# Reading a nanobody interface, swap by swap

The target is an RNA-binding protein from the Natrialbaceae, or possibly a single domain of one.

Target sequence: MRSLAVSPDDVVNAYIYTQENPGEAVLRVTPPFHGRMRARLHVYRVDDTHMTGALHIRPAELIADDVVDAYPRLEDTVETSVDETDTERLRERHADSHEQWRESAMTAIVETITLETPAGPQQVSIKRLG

The binder is a nanobody (VHH) of 119 residues.

Starting design: QVQLVESGGGLVQPGGSLRLSCAASGFTLEDSAQYWVRQAPGKGPEWLSHMGIDASWVKYTDSVKGRFTISRDNAKNTLYLQMNSLKPDDTAVYYCVAFDTIGNPAYYWGQGTQVTVSS

This is the structural model for those sequences.
Amino acid sequence: MRSLAVSPDDVVNAYIYTQENPGEAVLRVTPPFHGRMRARLHVYRVDDTHMTGALHIRPAELIADDVVDAYPRLEDTVETSVDETDTERLRERHADSHEQWRESAMTAIVETITLETPAGPQQVSIKRLG
Amino acid sequence: QVQLVESGGGLVQPGGSLRLSCAASGFTLEDSAQYWVRQAPGKGPEWLSHMGIDASWVKYTDSVKGRFTISRDNAKNTLYLQMNSLKPDDTAVYYCVAFDTIGNPAYYWGQGTQVTVSS
Repeated sequence: MRSLAVSPDDVVNAYIYTQENPGEAVLRVTPPFHGRMRARLHVYRVDDTHMTGALHIRPAELIADDVVDAYPRLEDTVETSVDETDTERLRERHADSHEQWRESAMTAIVETITLETPAGPQQVSIKRLG
Repeated sequence: QVQLVESGGGLVQPGGSLRLSCAASGFTLEDSAQYWVRQAPGKGPEWLSHMGIDASWVKYTDSVKGRFTISRDNAKNTLYLQMNSLKPDDTAVYYCVAFDTIGNPAYYWGQGTQVTVSS
């Protein structure tokens, strides 16, 4: 596998999912593997990779680290609010921060990753769809 | 149309209990993450609890841990906050919040329900 095509929407939505829920949204690549593959958003309850041979890529690996680290969690927005902030203003501020983060993340997809494959680690080029 | 409606607030004595309900319409709570947030008079907002799509994945702020329990009834599309051992400091407007984590990410907020803890 030399290149992996991803939708930026899929990557960003998978990441948001993992921030609101533990560890169950990934970009999935199914065999047979060849030089140009596509990863798709996959939400799961039961990990079947041992049966299917599929590869799961954590969305955090596909977004620049500084953008990942800047995800605006509601808990943090609430905790940094001043005593005089009402909930309507809090709601608007958090929605704006989340939208701005999403726009930033859509443009911060990494250019390469290292995949762990049965044949060992491989560097793969990321191609952005759309 | 998406709507969250809180209920179950009221006046209760210290040490008492209340259960807040948050009925959702226009979307499925089972497909979203949920929060409870409160705002006491003269104070900033405080997040209390966060439940993921998996209802066994929950977090609480320290001030309510052990006293409050978030839960969800998927058949009724309703979120709950069971509040035990209530204190005057728990007096606040309580809001439920849902975040759609699939499709078009968006936060939905209820209008709030008043809880007053006083002798």

Numbering runs sequentially along each chain rather than following an antibody scheme. The site combines a helical stretch of the target carrying N13, I16, Y17 and E20, the adjoining loop at N21 and P22, and a largely helical region from L74 to R102. The nanobody meets it with all three CDR loops and part of its framework.

All structures and binding effects here are computed by a model, not measured. Each trial is made on the best design so far and compared with it.

## 1. Binder positions 53, 99 and 103

Together, I53→Y, F99→W and G103→F give a large predicted loss. Beforehand, I53 in CDR2 rests against target Y17 and N21, while in CDR3, F99 lies against target I16, E20 and H98, and G103 grazes target N13. The variant cannot be placed reliably on the target. Every swap adds bulk, so crowding is plausible, but none can be singled out. The starting design stays.

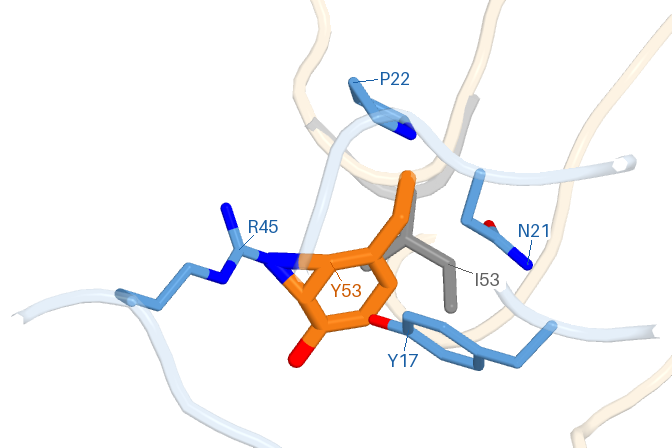
The I53→Y swap near target Y17, N21, P22 and R45, with the old side chain gray, the new one orange and target residues blue. Each close-up shows one of several predicted models, with close polar atoms joined by dashes; the discussion ignores those that don't recur across predictions.

## 2. Binder position 53

I53→T is expected to help. Isoleucine offers target Y17 only a nonpolar surface, whereas threonine forms a hydrogen bond with it. The packing against target N21 and the backbone hydrogen bond to it both persist. This suggests that the spot suits a smaller, polar side chain. T53 is carried forward.

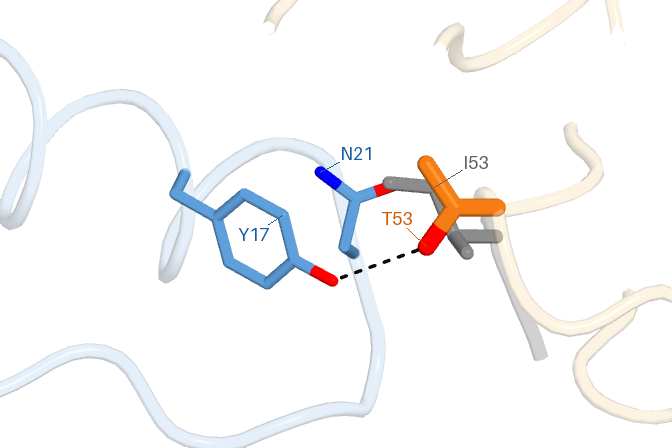
I53→T beside target Y17 and N21.

## 3. Binder positions 35, 52 and 99

The variant with Y35→V, G52→Y and F99→Y underperforms badly in silico. Y35 in CDR1 normally hydrogen-bonds to target E20 and leans on L74, while G52 in CDR2 skims target E20, N21 and P22. Valine lacks tyrosine's reach, a ring at 52 may not fit, and Y99 adds a hydroxyl where F99 meets target I16. With no dependable bound structure, these remain guesses. The swaps are dropped.

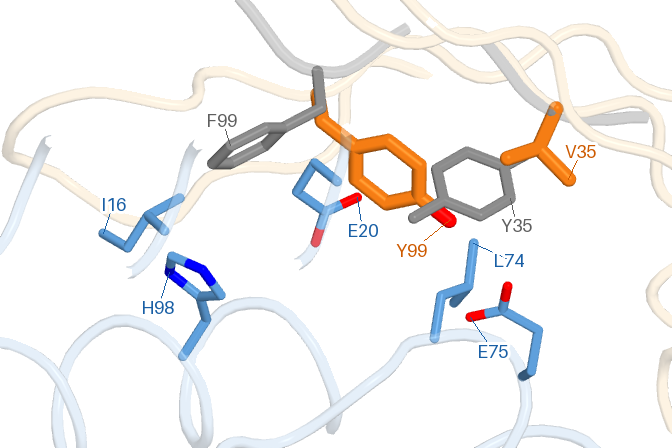
F99→Y and Y35→V, laid onto the earlier design's pose, with target I16, E20, L74, E75 and H98.

## 4. Binder position 53

T53→S brings a predicted gain. Serine keeps the hydrogen bond to target Y17 and the backbone bond to N21, and its side chain now hydrogen-bonds to N21 where threonine packed against it. Losing the methyl group may free the hydroxyl to reach both partners. S53 joins the best design so far.

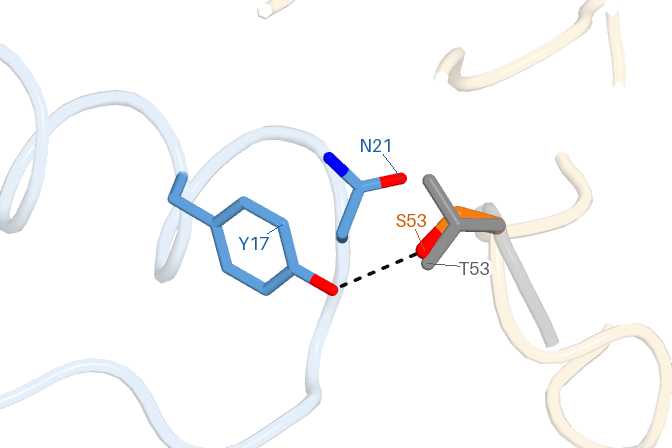
T53→S beside target Y17 and N21.

## 5. Binder positions 33 and 107

A33→L with Y107→R is expected to be a much weaker binder. A33 in CDR1 sits against target E20. Y107 in CDR3 covers target L74, H94 and H98 and hydrogen-bonds to E20 and H94. Leucine may be too large for the first spot, and arginine may be a poor substitute for a ring in the second, but the variant yields no trustworthy pose to check. Neither is kept.

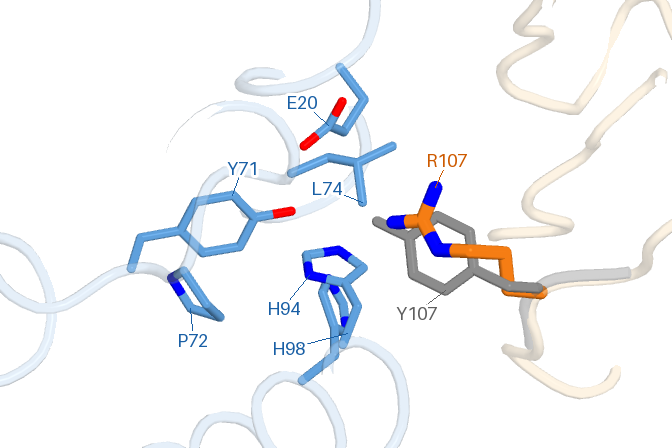
Y107→R among target E20, Y71, L74, H94 and H98.

## 6. Binder position 102

I102→L leaves predicted binding about the same. In this design, the CDR3 isoleucine has no consistent partner on the target. Leucine reaches target Y17, and binder D54 also comes to rest on target R45. Extra contacts do not always improve a design, and I102 stays.

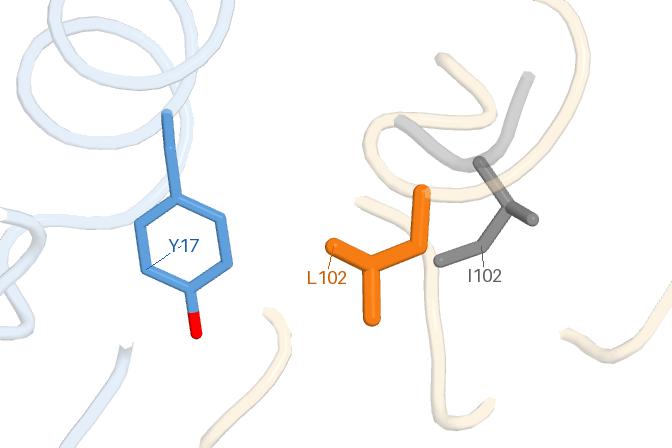
I102→L near target Y17.

## 7. Binder positions 35, 53 and 107

The combination of Y35→W, S53→D and Y107→W outperforms the best design so far in silico. W35 still covers target L74, now packs against E20, and moves its hydrogen bond from E20 to E75. D53 keeps the bond to target Y17 and the backbone bond to N21, and packs against both, though serine's side-chain bond to N21 goes. W107 lies on target L74, H94 and H98, hydrogen-bonding to H98 instead of E20 and H94.

Elsewhere, framework Q39 shifts a backbone partner from target T85 to E84, framework P45 reaches target V78, and F99 leaves target E20. Tryptophan's broad ring and NH donor plausibly suit these partly polar surfaces, but the credit cannot be divided. All three swaps are carried forward.

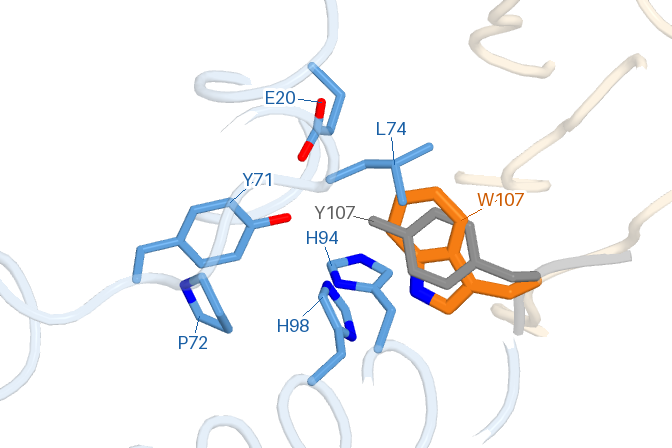
Y107→W among target E20, L74, H94 and H98.

## 8. Binder positions 50, 99 and 107

H50→D, F99→W and W107→F are expected to hurt severely. H50 in CDR2 hydrogen-bonds to target E75 and the backbone of E20, so aspartate would put a negative charge between acidic residues. W99 adds bulk near target I16 and H98, and F107 cannot hydrogen-bond to H98. Any of these might explain why no convincing complex emerges. The set is discarded.

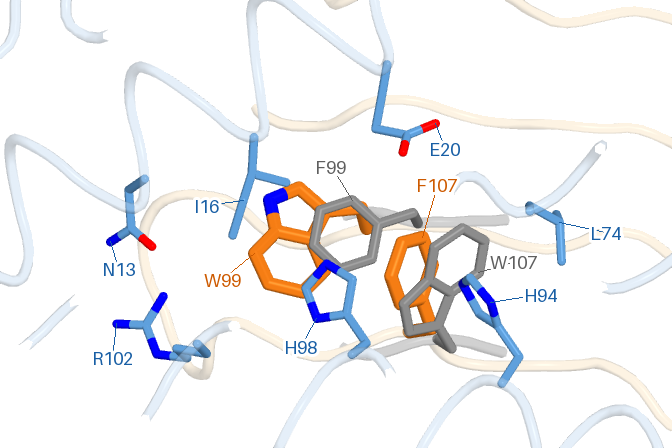
W107→F and F99→W with target I16, E20, L74, H94 and H98.

## 9. Binder positions 50, 53 and 101

A large predicted loss follows H50→Q, D53→S and T101→V, and the binding pose becomes uncertain. T101 in CDR3 only brushes target Y17 and N21, and serine at 53 served well beside those residues earlier. Suspicion therefore falls on losing H50's fit against target E20 and E75, although this trial does not isolate it. Nothing is kept.

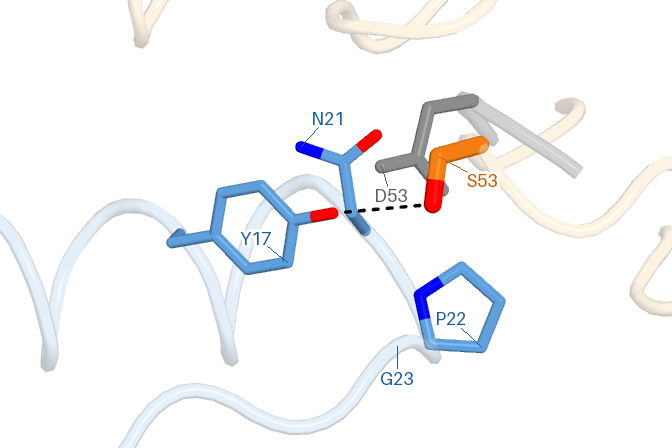
D53→S near target Y17, N21, P22 and G23.

## 10. Binder position 53

With D53→W, the nanobody is expected to be a far weaker binder. Tryptophan preserves the hydrogen bonds to target Y17 and N21 and spreads onto P22 and G23, but binder H50 stops packing on target E20. The large ring may nudge CDR2 out of place, and it also removes a negative charge. D53 stays.

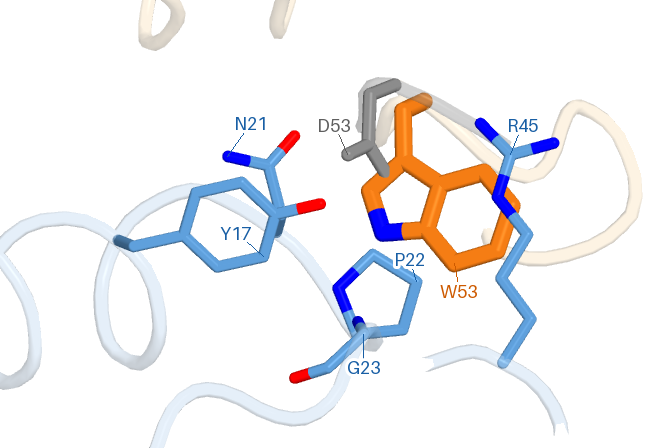
D53→W with target Y17, N21, P22, G23 and R45.

## 11. Binder position 101

T101→D makes no appreciable difference in silico. Threonine is only in glancing contact with target Y17 and N21, and aspartate merely grazes Y17. A residue so loosely engaged can apparently take a charge without benefit or cost. T101 is retained.

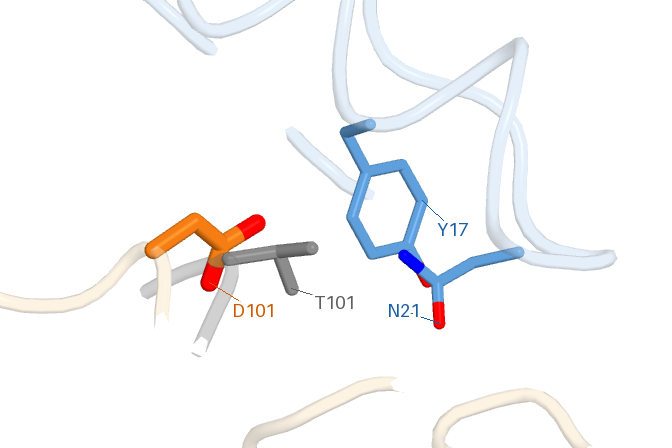
T101→D near target Y17 and N21.

## 12. Binder positions 33, 54 and 105

A33→N, D54→Y and P105→N together underperform by a wide margin in silico. Before the swaps, A33 lies just beside target E20 and N21, D54 in CDR2 rests on target P22, and P105 in CDR3 skirts target N13. Added bulk or a looser CDR3 could be responsible, but without a credible pose the cause is unresolved. These swaps are set aside.

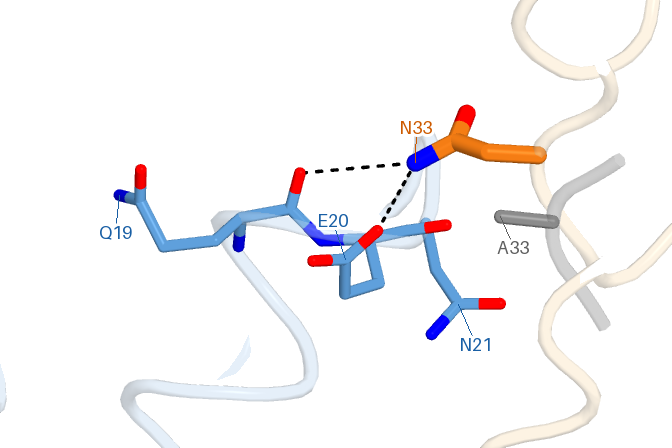
A33→N near target Q19, E20 and N21.

## 13. Binder position 53

D53→N is expected to hurt. Asparagine makes the same hydrogen bonds and packing with target Y17 and N21, so the contacts do not explain the result. Because the two side chains are nearly identical in shape, aspartate's negative charge may be what matters. D53 remains.

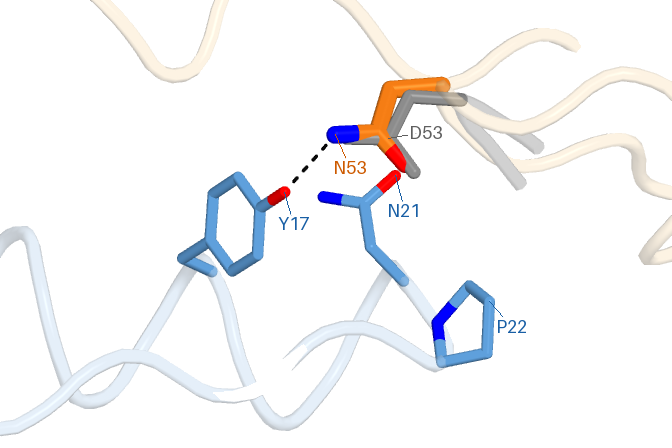
D53→N with target Y17, N21 and P22.

## 14. Binder position 57

W57→I produces a large predicted loss. This CDR2 tryptophan spans target E20 and P22, whereas isoleucine reaches only P22. Binder H50 also loses its packing on target E20 and its hydrogen bond to E75. The ring seems both to cover the target and to brace H50, so W57 stays.

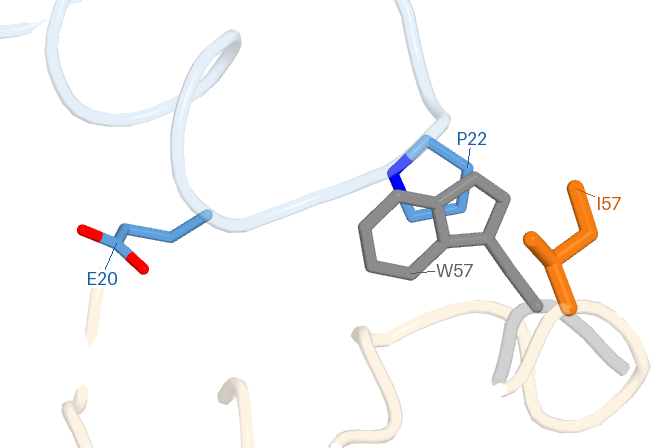
W57→I beside target E20 and P22.

## 15. Binder positions 52 and 101

G52→E paired with T101→S is expected to hurt greatly, and no reliable docking arrangement is found. Glutamate would add bulk and negative charge where G52 passes close to target E20, N21 and P22. Since position 101 tolerated aspartate, the glycine swap is the likelier cause, though it is not tested alone. Both are dropped.

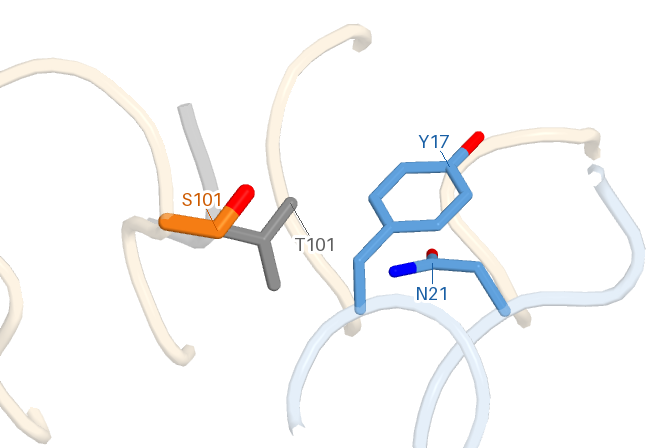
T101→S, laid onto the earlier design's pose, near target Y17 and N21.

## 16. Binder position 107

W107→Q underperforms in silico. Glutamine hydrogen-bonds to target H94 but gives up tryptophan's packing on L74, H94 and H98 and its bond to H98. Other contacts shift: binder F99 regains target E20 and G103 bonds to target N13, while Q39 rearranges and loses a bond to target T87. Polar contacts apparently cannot replace the ring's coverage. W107 is kept.

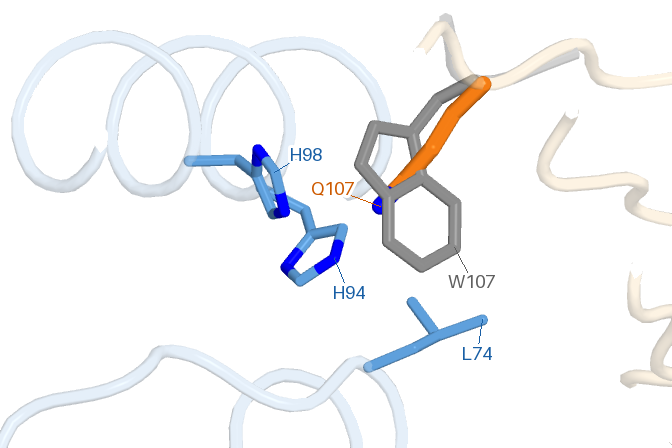
W107→Q with target L74, H94 and H98.

## 17. Binder positions 99 and 100

F99→L with D100→E gives a predicted gain. Leucine packs against target E20 in place of I16 and H98, while neither acid at 100 holds a lasting target contact. Further along CDR3, G103 gains a backbone hydrogen bond to target N13, and P105 settles against that residue. A smaller side chain at 99 may let the loop seat better, but E100 could also shape it. Both are carried forward.

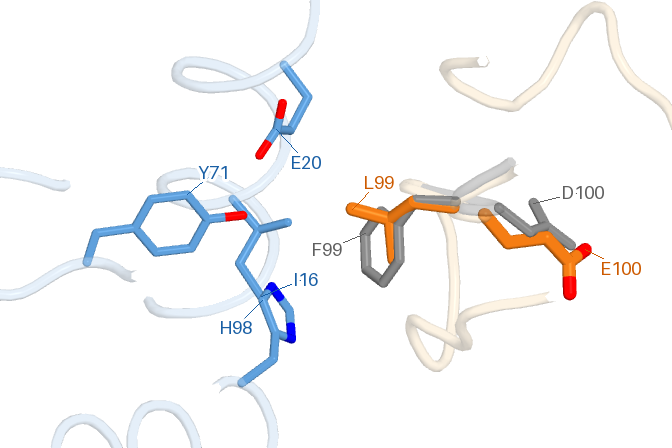
F99→L and D100→E with target I16, E20, Y71 and H98.

## 18. Binder positions 53, 101 and 105

The variant carrying D53→I, T101→R and P105→V is expected to be a much weaker binder. In the best design so far, D53 hydrogen-bonds to target Y17 and now also forms a salt bridge with R45, and isoleucine can do neither. R101 packs on target Y17 instead of bonding to N21 as threonine now does. V105 keeps target R102 but trades N13 for I16. Binder D54 also leaves target P22, and G103 loses its bond to target N13. The lost polar contacts probably contribute, though no single swap can be blamed. None is adopted.

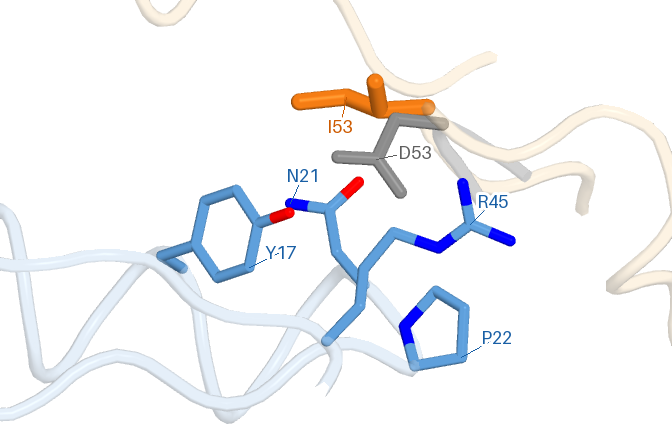
D53→I with target Y17, N21, P22 and R45.

## The resulting design

The overall best comes from trial 17 and carries Y35→W, I53→D, F99→L, D100→E and Y107→W. It far outperforms the starting design in silico, and its interface is predicted with confidence.

Final sequence: QVQLVESGGGLVQPGGSLRLSCAASGFTLEDSAQWWVRQAPGKGPEWLSHMGDDASWVKYTDSVKGRFTISRDNAKNTLYLQMNSLKPDDTAVYYCVALETIGNPAWYWGQGTQVTVSS

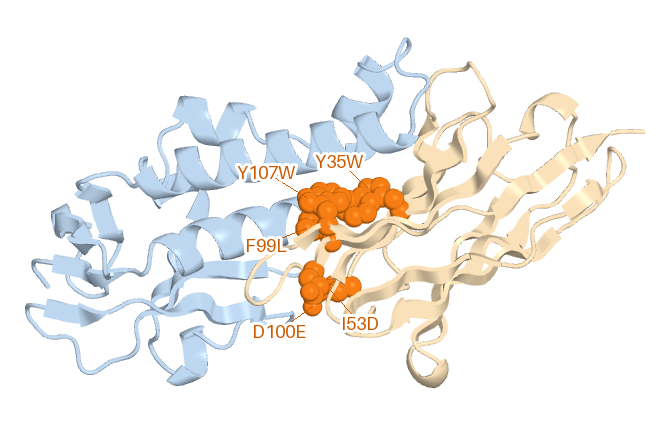
The whole final complex, with the target pale blue, the binder pale orange and side chains that differ from the start as orange spheres.

## What this target wants from a binder

The predictions favor a small polar residue at binder position 53, facing target Y17 and N21. Aspartate does better than asparagine, perhaps because it can pair with target R45. They also favor broad rings: binder W57 over target E20 and P22, and binder W107 over target L74, H94 and H98. Binder W35 and H50 both link target E20 to E75, and L99 accompanies a closer approach of CDR3 to target N13, though these positions are never varied alone. Framework residues Q39, P45, W47, Y95 and W109 engage the target from E75 to R91, but go untested.

The predictions argue against bulky or nonpolar side chains at binder position 53 and against removing the rings at 57 or 107. Less certainly, since the evidence comes from combined swaps, they discourage enlarging binder A33, G52 or position 99, and replacing H50. Binder positions 101 and 102 each tolerate a modest swap, with no predicted gain.